# Designing a minibinder against a Mesorhizobium gas vesicle protein

The surface this binder covers centres on a target helix with exposed aromatic and small side chains. On one side lie a short loop and the edges of strands, and on the other a patch rich in charged residues. The target is a gas vesicle protein from an unclassified Mesorhizobium, and the 69-residue minibinder meets it with an extended N-terminal loop and two helices.

Target sequence: MDDQSQNEAARSAIEDRTDAFIRSLAEYANGAGLGVGITVLSHGMLVSGITMSNVDFFKQAKDKWSEATPLNGASEVAEDAKKLLLGHADNMMQLMRDFNAKGRDQDPPDFDLPVYLHLQDARIMAPGQPSIKVDYWRCRIDQISGFTLGQITD

Starting binder: SIDKNIQLKGDLKVSEKFFKKDEKYFLKLGNKFESGNITQEEYEIFLAKSMVFALYLLFKEQEKEKKKQ

Computed backbone of the complex, before any changes:
Amino acid sequence: MDDQSQNEAARSAIEDRTDAFIRSLAEYANGAGLGVGITVLSHGMLVSGITMSNVDFFKQAKDKWSEATPLNGASEVAEDAKKLLLGHADNMMQLMRDFNAKGRDQDPPDFDLPVYLHLQDARIMAPGQPSIKVDYWRCRIDQISGFTLGQITD
Amino acid sequence: SIDKNIQLKGDLKVSEKFFKKDEKYFLKLGNKFESGNITQEEYEIFLAKSMVFALYLLFKEQEKEKKKQ
């Protein structure tokens, strides 16, 4: 069994389980940096926001991590652990950049399909409750049961 | 209520670079559509990509108008 056959099977499984429009919005957010306002239904709740790249999502997480202060102040061990974790975040972001651009200009194309949709300026809404604003949100595309373009405002 | 204007954000250089890389695949799907040799799954992907490309063109025009004031 070769890697190309396994990649084709994994790609087909994702295509079977996910909405092509949501995949394309996520794909272009990740690769092209295109942000589009959207409202999705997931796990019985509405989540509204503007699409964002997976790289930028983890960059914001890394930035918050880089500002963290160890509980007992700075120690050499704690600072070394923090540097290690920030280095792993950098590596993960670079891997995501490479995957986002990989294989699109080949015949056949050889690029990974997105599994997650990332949103900035997000709101999480449940019936009868005030919305909860979050800076960013990550959700599985296969758990989106509905959507419309446009962010919810009120 | 849902905002009637679709919010569009991005970086034109990054977007253009990515669409150039995706162009071969998009054109291949378009050729399959025109010749009638397209599967249902490929057709759905082609429609989805066409819609996102239209959103990109709207974003590009929006950015041009901002520079004119």
């Amino acid at each position: 069994m070769d890697d190309q056959s396994q990649n084709e099977a994994a790609r087909s499984a994702i295509e079977d389980r996910t909405d092509a429009f949501i995949r394309s919005l996520a794909e272009y957010a990740n690769g092209a940096g295109l942000g589009v306002g959207i409202t999705v239904l997931s796990h019985g709740m509405l989540v509204s926001g503007i699409t964002m790249s997976n790289v930028d999502f983890f960059k914001q997480a890394k930035d918050k991590w880089s500002e963290a202060t160890p509980l007992n102040g700075a120690s050499e061990v704690a600072e070394d652990a923090k540097k290690l974790l920030l280095g792993h975040a950098d590596n993960m972001m670079q891997l995501m950049r490479d995957f986002n651009a990989k294989g699109r200009d080949q015949d056949p194309p050889d690029f990974d399909l997105p599994v997650y949709l990332h949103l900035q300026d997000a709101r999480i809404m449940a019936p009868g409750q005030p919305s909860i604003k979050v800076d960013y949100w990550r959700c599985r595309i296969d758990q989106i049961s509905g959507f419309t373009l446009g962010q919810i405002t009120d | 209520s849902i905002d009637k204007n679709i919010q569009l954000k991005g970086d034109l250089k990054v977007s253009e670079k990515f669409f150039k890389k995706d162009e071969k695949y998009f054109l291949k799907l378009g050729n399959k559509f025109e010749s009638g040799n397209i599967t249902q799954e490929e057709y759905e992907i082609f429609l989805a990509k066409s819609m996102v490309f239209a959103l990109y063109l709207l974003f590009k025009e929006q950015e041009k108008e901002k520079k004119k004031q």

Nothing here has been tested at the bench, so all structures and effects on binding are a model's predictions. Each design is made from the best one so far, called the parent, and compared with it.

## The edge of helix 2 and the N-terminal loop

The first design changes E to K at position 41, where the glutamate on binder helix 2 sits near the like charge of target D16. The substitution is predicted to be harmless but no real gain, so the parent stays. The lysine hydrogen-bonds to target S12, while binder I2 loses contact with target G150. The repulsion at this edge probably costs little.

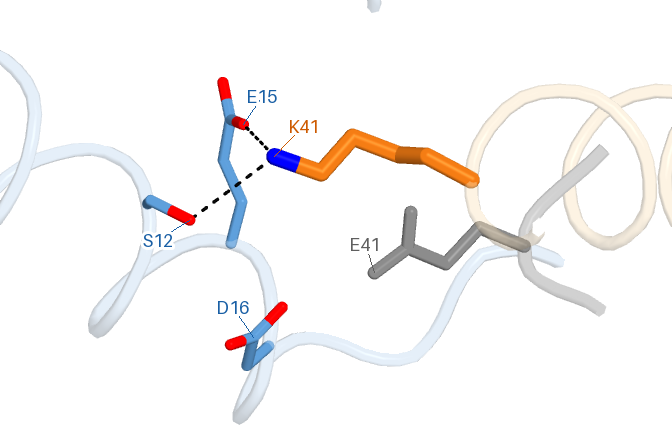
E to K at position 41 near target S12, E15 and D16, with the old side chain gray, the new one orange and target residues blue. Each close-up shows one of several predicted models, with close polar atoms joined by dashes; the description keeps to bonds found in a majority of the models.

Next comes G to Y at position 10, a loop glycine that only grazes target G33. Predicted affinity is far lower, and the model cannot place the binder reliably. The loop may need glycine's backbone freedom, or it may lack room for a ring.

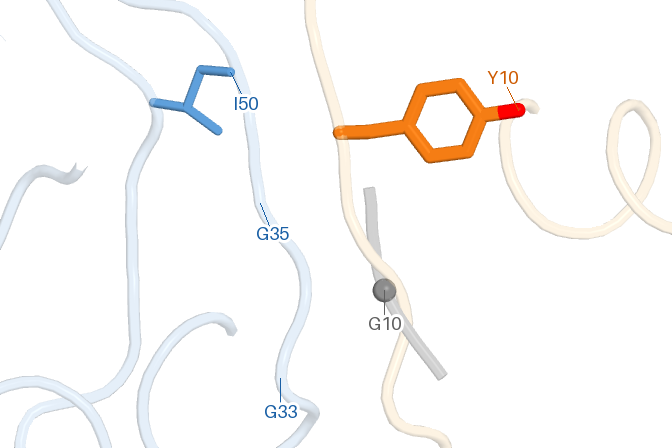
G to Y at position 10, overlaid on the parent's pose, with target G33, G35 and I50.

One residue earlier is K to M at position 9. The lysine pairs its backbone with target G35, rests on I50 and hydrogen-bonds to Q120. This change is predicted to be harmful, and no dependable complex emerges. Methionine is similarly long but has no charged tip, which suggests that the tip matters.

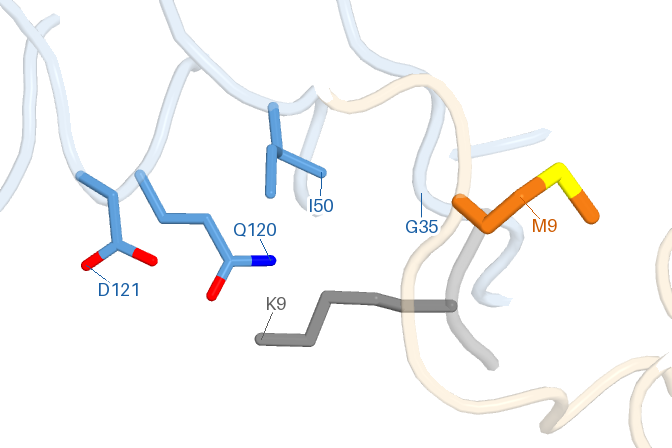
K to M at position 9, overlaid on the parent's pose, with target G35, I50, Q120 and D121.

## The helices facing target Y28

One design combines D to I at position 11, K to W at position 49 and Y to W at position 56. Binder D11 brushes target A32 and G33, and binder Y56 brushes target L34. Binder K49 forms a salt bridge with target E27 and lies against Y28, also hydrogen-bonding to it. The set is predicted to be severely damaging, leaving the binding mode uncertain. Losing the lysine's interactions is a plausible cause, but the substitutions cannot be separated.

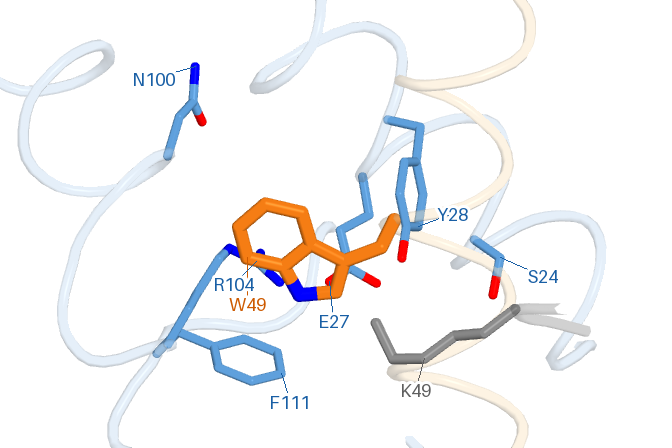
K to W at position 49, overlaid on the parent's pose, with target residues including E27, Y28 and R104.

Changing I to V at position 45 shortens a helix 2 residue that hardly reaches target R23. Predicted affinity is about the same, and the substitution is not kept. Valine skims target A20 and R23, and helix 1 trades some contacts around the charged patch for others. The missing methyl group apparently contributes little in this parent.

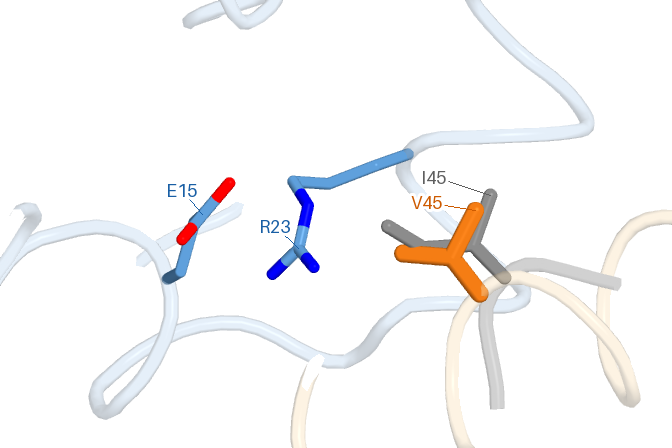
I to V at position 45, with target E15 and R23.

On helix 1, K to R at position 28 replaces a lysine that pairs with target D107. This is predicted to be tolerated, without displacing the parent. Arginine keeps the salt bridge, leans on D107 and hydrogen-bonds to the target backbone at R104 and Q106. Such exposed bonds may gain little over bonds to water.

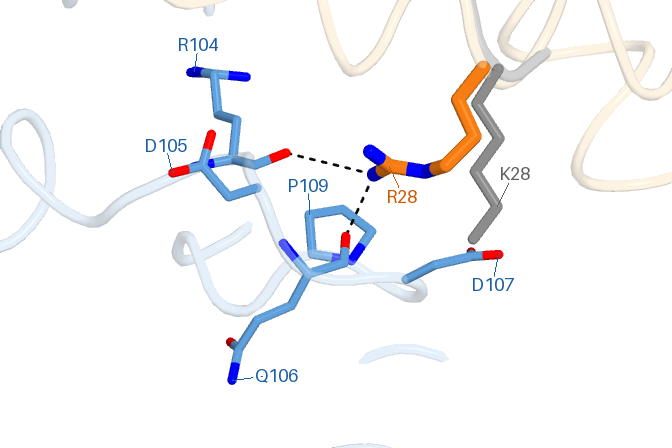
K to R at position 28, with target residues including R104, Q106 and D107.

Near the start of that helix, V to I at position 14 enlarges a side chain resting on target A32. Predicted affinity is lower, with no trustworthy placement of the binder. The fit against the end of the target helix may be too close for an extra carbon.

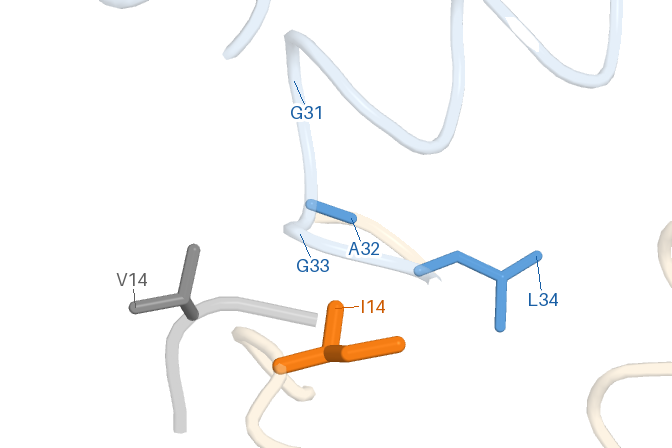
V to I at position 14, with target G31, A32, G33 and L34.

Another design makes F to Y at position 19, K to A at position 21 and F to Y at position 59. The phenylalanines contact target Y28 and L34, respectively, while the lysine only just reaches target R104 and D105. Together they are predicted to be harmful. Both tyrosines keep the old contacts, and binder Y19 adds packing and a hydrogen bond to target A32. However, binder S15 loses its backbone pairing with A32, and binder K49 its hydrogen bond to target Y28. Those losses may contribute, though no single substitution can be blamed.

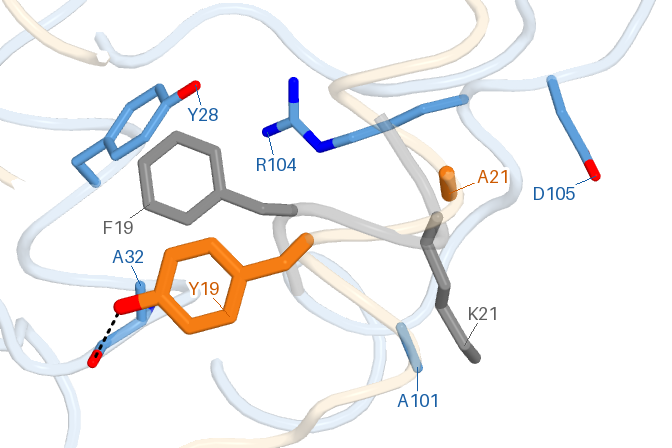
F to Y at position 19 and K to A at position 21, with target residues including Y28, A32, R104 and D105.

## The strand edge and the rim of the interface

In the binder's loop, L to K at position 8 puts a charge where leucine sits against target V36. The substitution is predicted to be very damaging, and the model finds no convincing complex. This spot probably needs a nonpolar side chain, since burying a charge is costly.

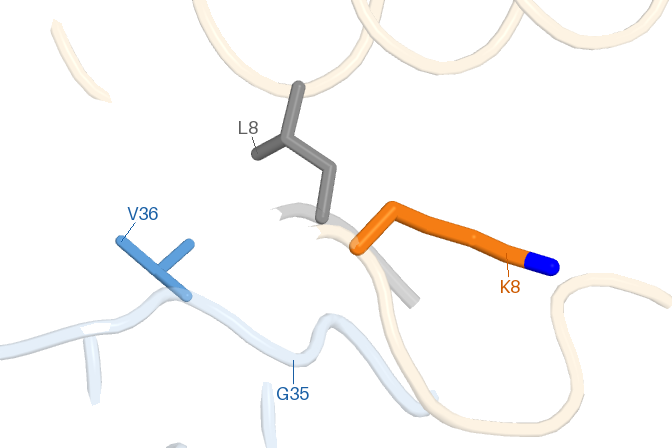
L to K at position 8, with target G35 and V36.

The next design joins D to E at position 11, E to R at position 41 and L to R at position 47. In the parent, D11 grazes target A32 and G33, E41 lies near target D16, and L47 lightly touches target F21. Predicted affinity is much lower, and the new contacts cannot be read with confidence. Since lysine is tolerated at position 41, suspicion leans toward the other substitutions, but neither is tested alone.

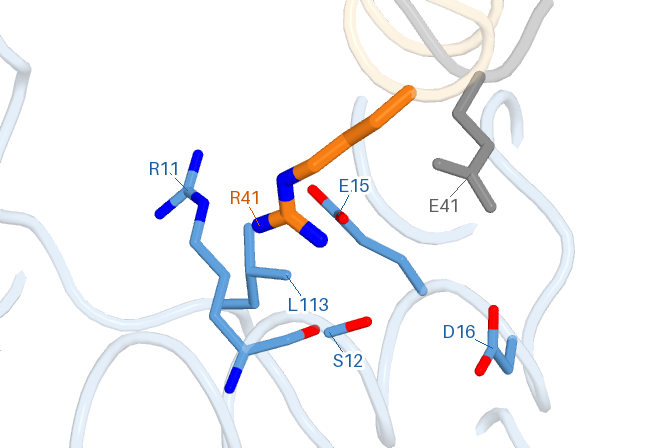
E to R at position 41, overlaid on the parent's pose, with target residues including S12, E15 and D16.

With L to F at position 8, the leucine against target V36 becomes aromatic. This is predicted to be advantageous, and the design becomes the parent. Phenylalanine keeps the V36 contact. Among other shifts, binder K9 exchanges its hydrogen bond to target Q120 for a salt bridge with D121, and binder L55 reaches target F21. A larger nonpolar surface likely covers V36 better, which also fits the result with lysine.

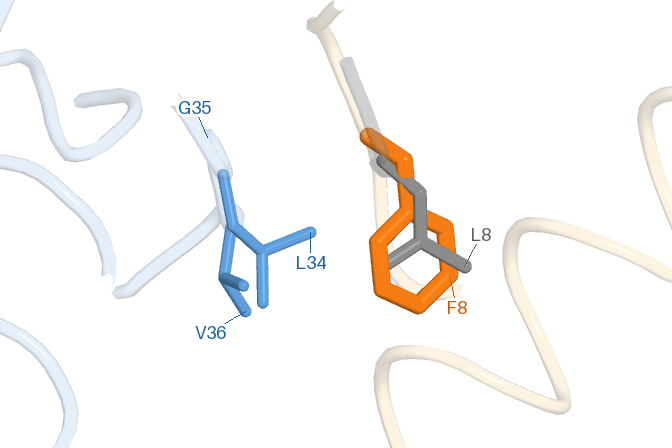
L to F at position 8, with target L34, G35 and V36.

## The charged patch and the neighbouring hydrophobic face

On helix 1, D to K at position 22 reverses a charge. The aspartate hydrogen-bonds to target Y28 and forms a salt bridge with R104, but also sits close to acidic E27. Predicted affinity is higher, so the lysine is carried forward. It forms salt bridges with target E27 and D107 and hydrogen-bonds to the backbone of G103 and Q106, while binder K21 now pairs with target D105. Despite R104, this part of the target seems to behave as an acidic site.

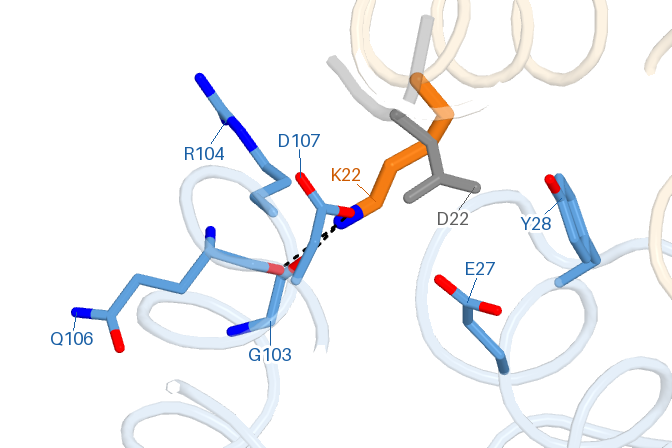
D to K at position 22, with target E27, Y28, G103, R104, Q106 and D107.

A further design combines S to Q at position 15, M to I at position 51 and V to I at position 52. In this parent the serine scarcely meets target A32 and L34, the methionine contacts target F21, and the valine nestles among target F21, S24, L25 and Y28. The combination is predicted to be helpful and becomes the parent. Glutamine now packs against target A32 and L34, both isoleucines keep their predecessors' partners, and binder I45 gains target L113. Fuller packing is a reasonable explanation, but the credit belongs to the group.

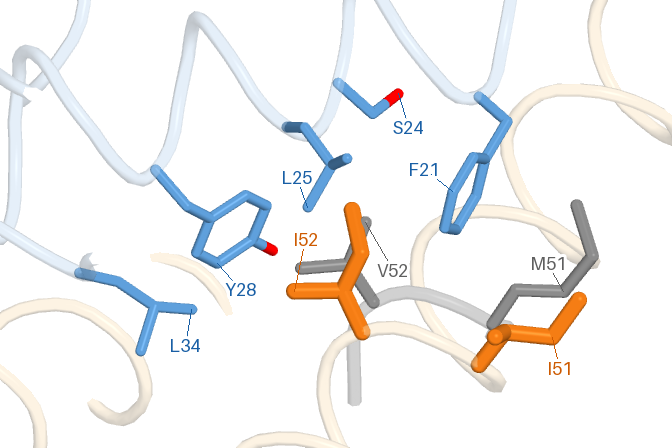
V to I at position 52 and M to I at position 51, with target residues including F21, S24, L25 and Y28.

On helix 2, E to K at position 44 replaces another glutamate near target D16. The substitution is predicted to be neutral and is not retained. A salt bridge with D16 does form, and binder K21 settles against target R104. As at position 41, charge near D16 seems to matter little, perhaps because water screens it.

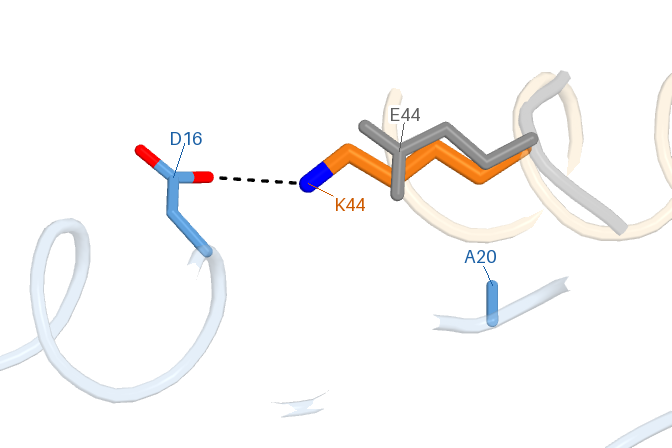
E to K at position 44, with target D16 and A20.

Changing K to T at position 22 replaces the lysine that bridges target E27 and D107, bonds to the nearby backbone and lies along R104. Predicted affinity is lower, so lysine stays. Threonine makes only glancing contact with target Y28 and R104, and binder K21 loses its salt bridge with target D105. Taken with the aspartate comparison, this suggests that the site rewards reach and positive charge.

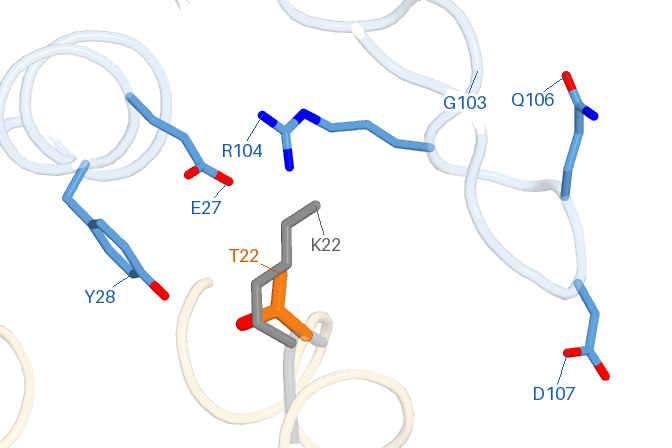
K to T at position 22, with target residues including E27, Y28, R104 and D107.

Another combination is Q to L at position 7, Q to E at position 15 and I to P at position 52. Binder Q7 pairs its backbone with target G37, contacts I50 and Q151, and hydrogen-bonds to the Q151 backbone. Binder Q15 covers target A32 and L34, while binder I52 sits among target F21, S24, L25 and Y28. The design is predicted to be highly damaging, with no reliable bound arrangement. Proline could well disrupt helix 2 at the centre of the interface, although its effect is not isolated.

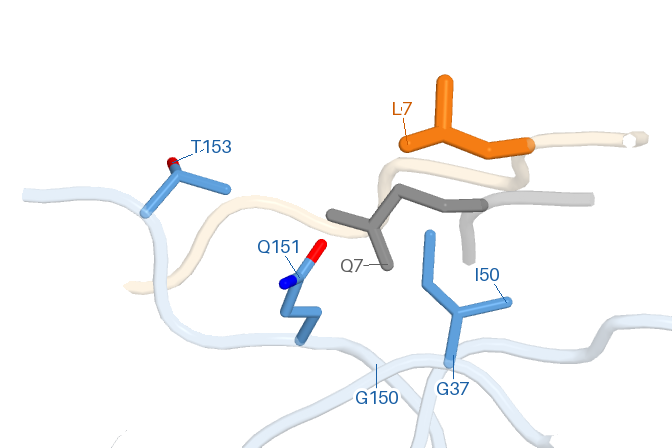
Q to L at position 7, overlaid on the parent's pose, with target residues including G37, I50 and Q151.

## The interface as a whole

The best design carries L to F at position 8, S to Q at position 15, D to K at position 22, M to I at position 51 and V to I at position 52. Its predicted affinity is far higher than the starting binder's, and its interface is modelled with confidence.

Best design: SIDKNIQFKGDLKVQEKFFKKKEKYFLKLGNKFESGNITQEEYEIFLAKSIIFALYLLFKEQEKEKKKQ

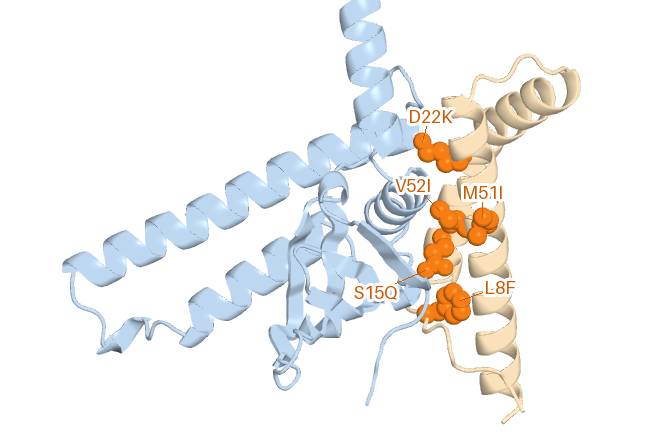
The whole final complex, with the target pale blue, the binder pale orange and side chains that differ from the start as orange spheres.

Along the target's strand edge, the predictions favor a binder loop whose Q7 and K9 backbones pair with target G37 and G35, with a large nonpolar residue at position 8 over target V36. Lysine at binder position 9, glycine at 10 and a compact valine at 14 each fare better than the alternative tried.

On the target helix, they favor branched nonpolar side chains at binder positions 51 and 52 around target F21, together with glutamine at 15, while binder F18 and F19 cover target Y28. At the charged patch, they favor a long, positive side chain at binder position 22 between target E27 and D107, with binder K49 also engaging E27.

Extra polar contacts from binder positions 28, 41 and 44 bring no clear predicted gain. The predictions argue against lysine at position 8, added bulk at 10 or 14, and a short or acidic residue at 22. Less certainly, because they appear only in combinations, tryptophan at 49, arginine at 47 and proline at 52 are also best avoided.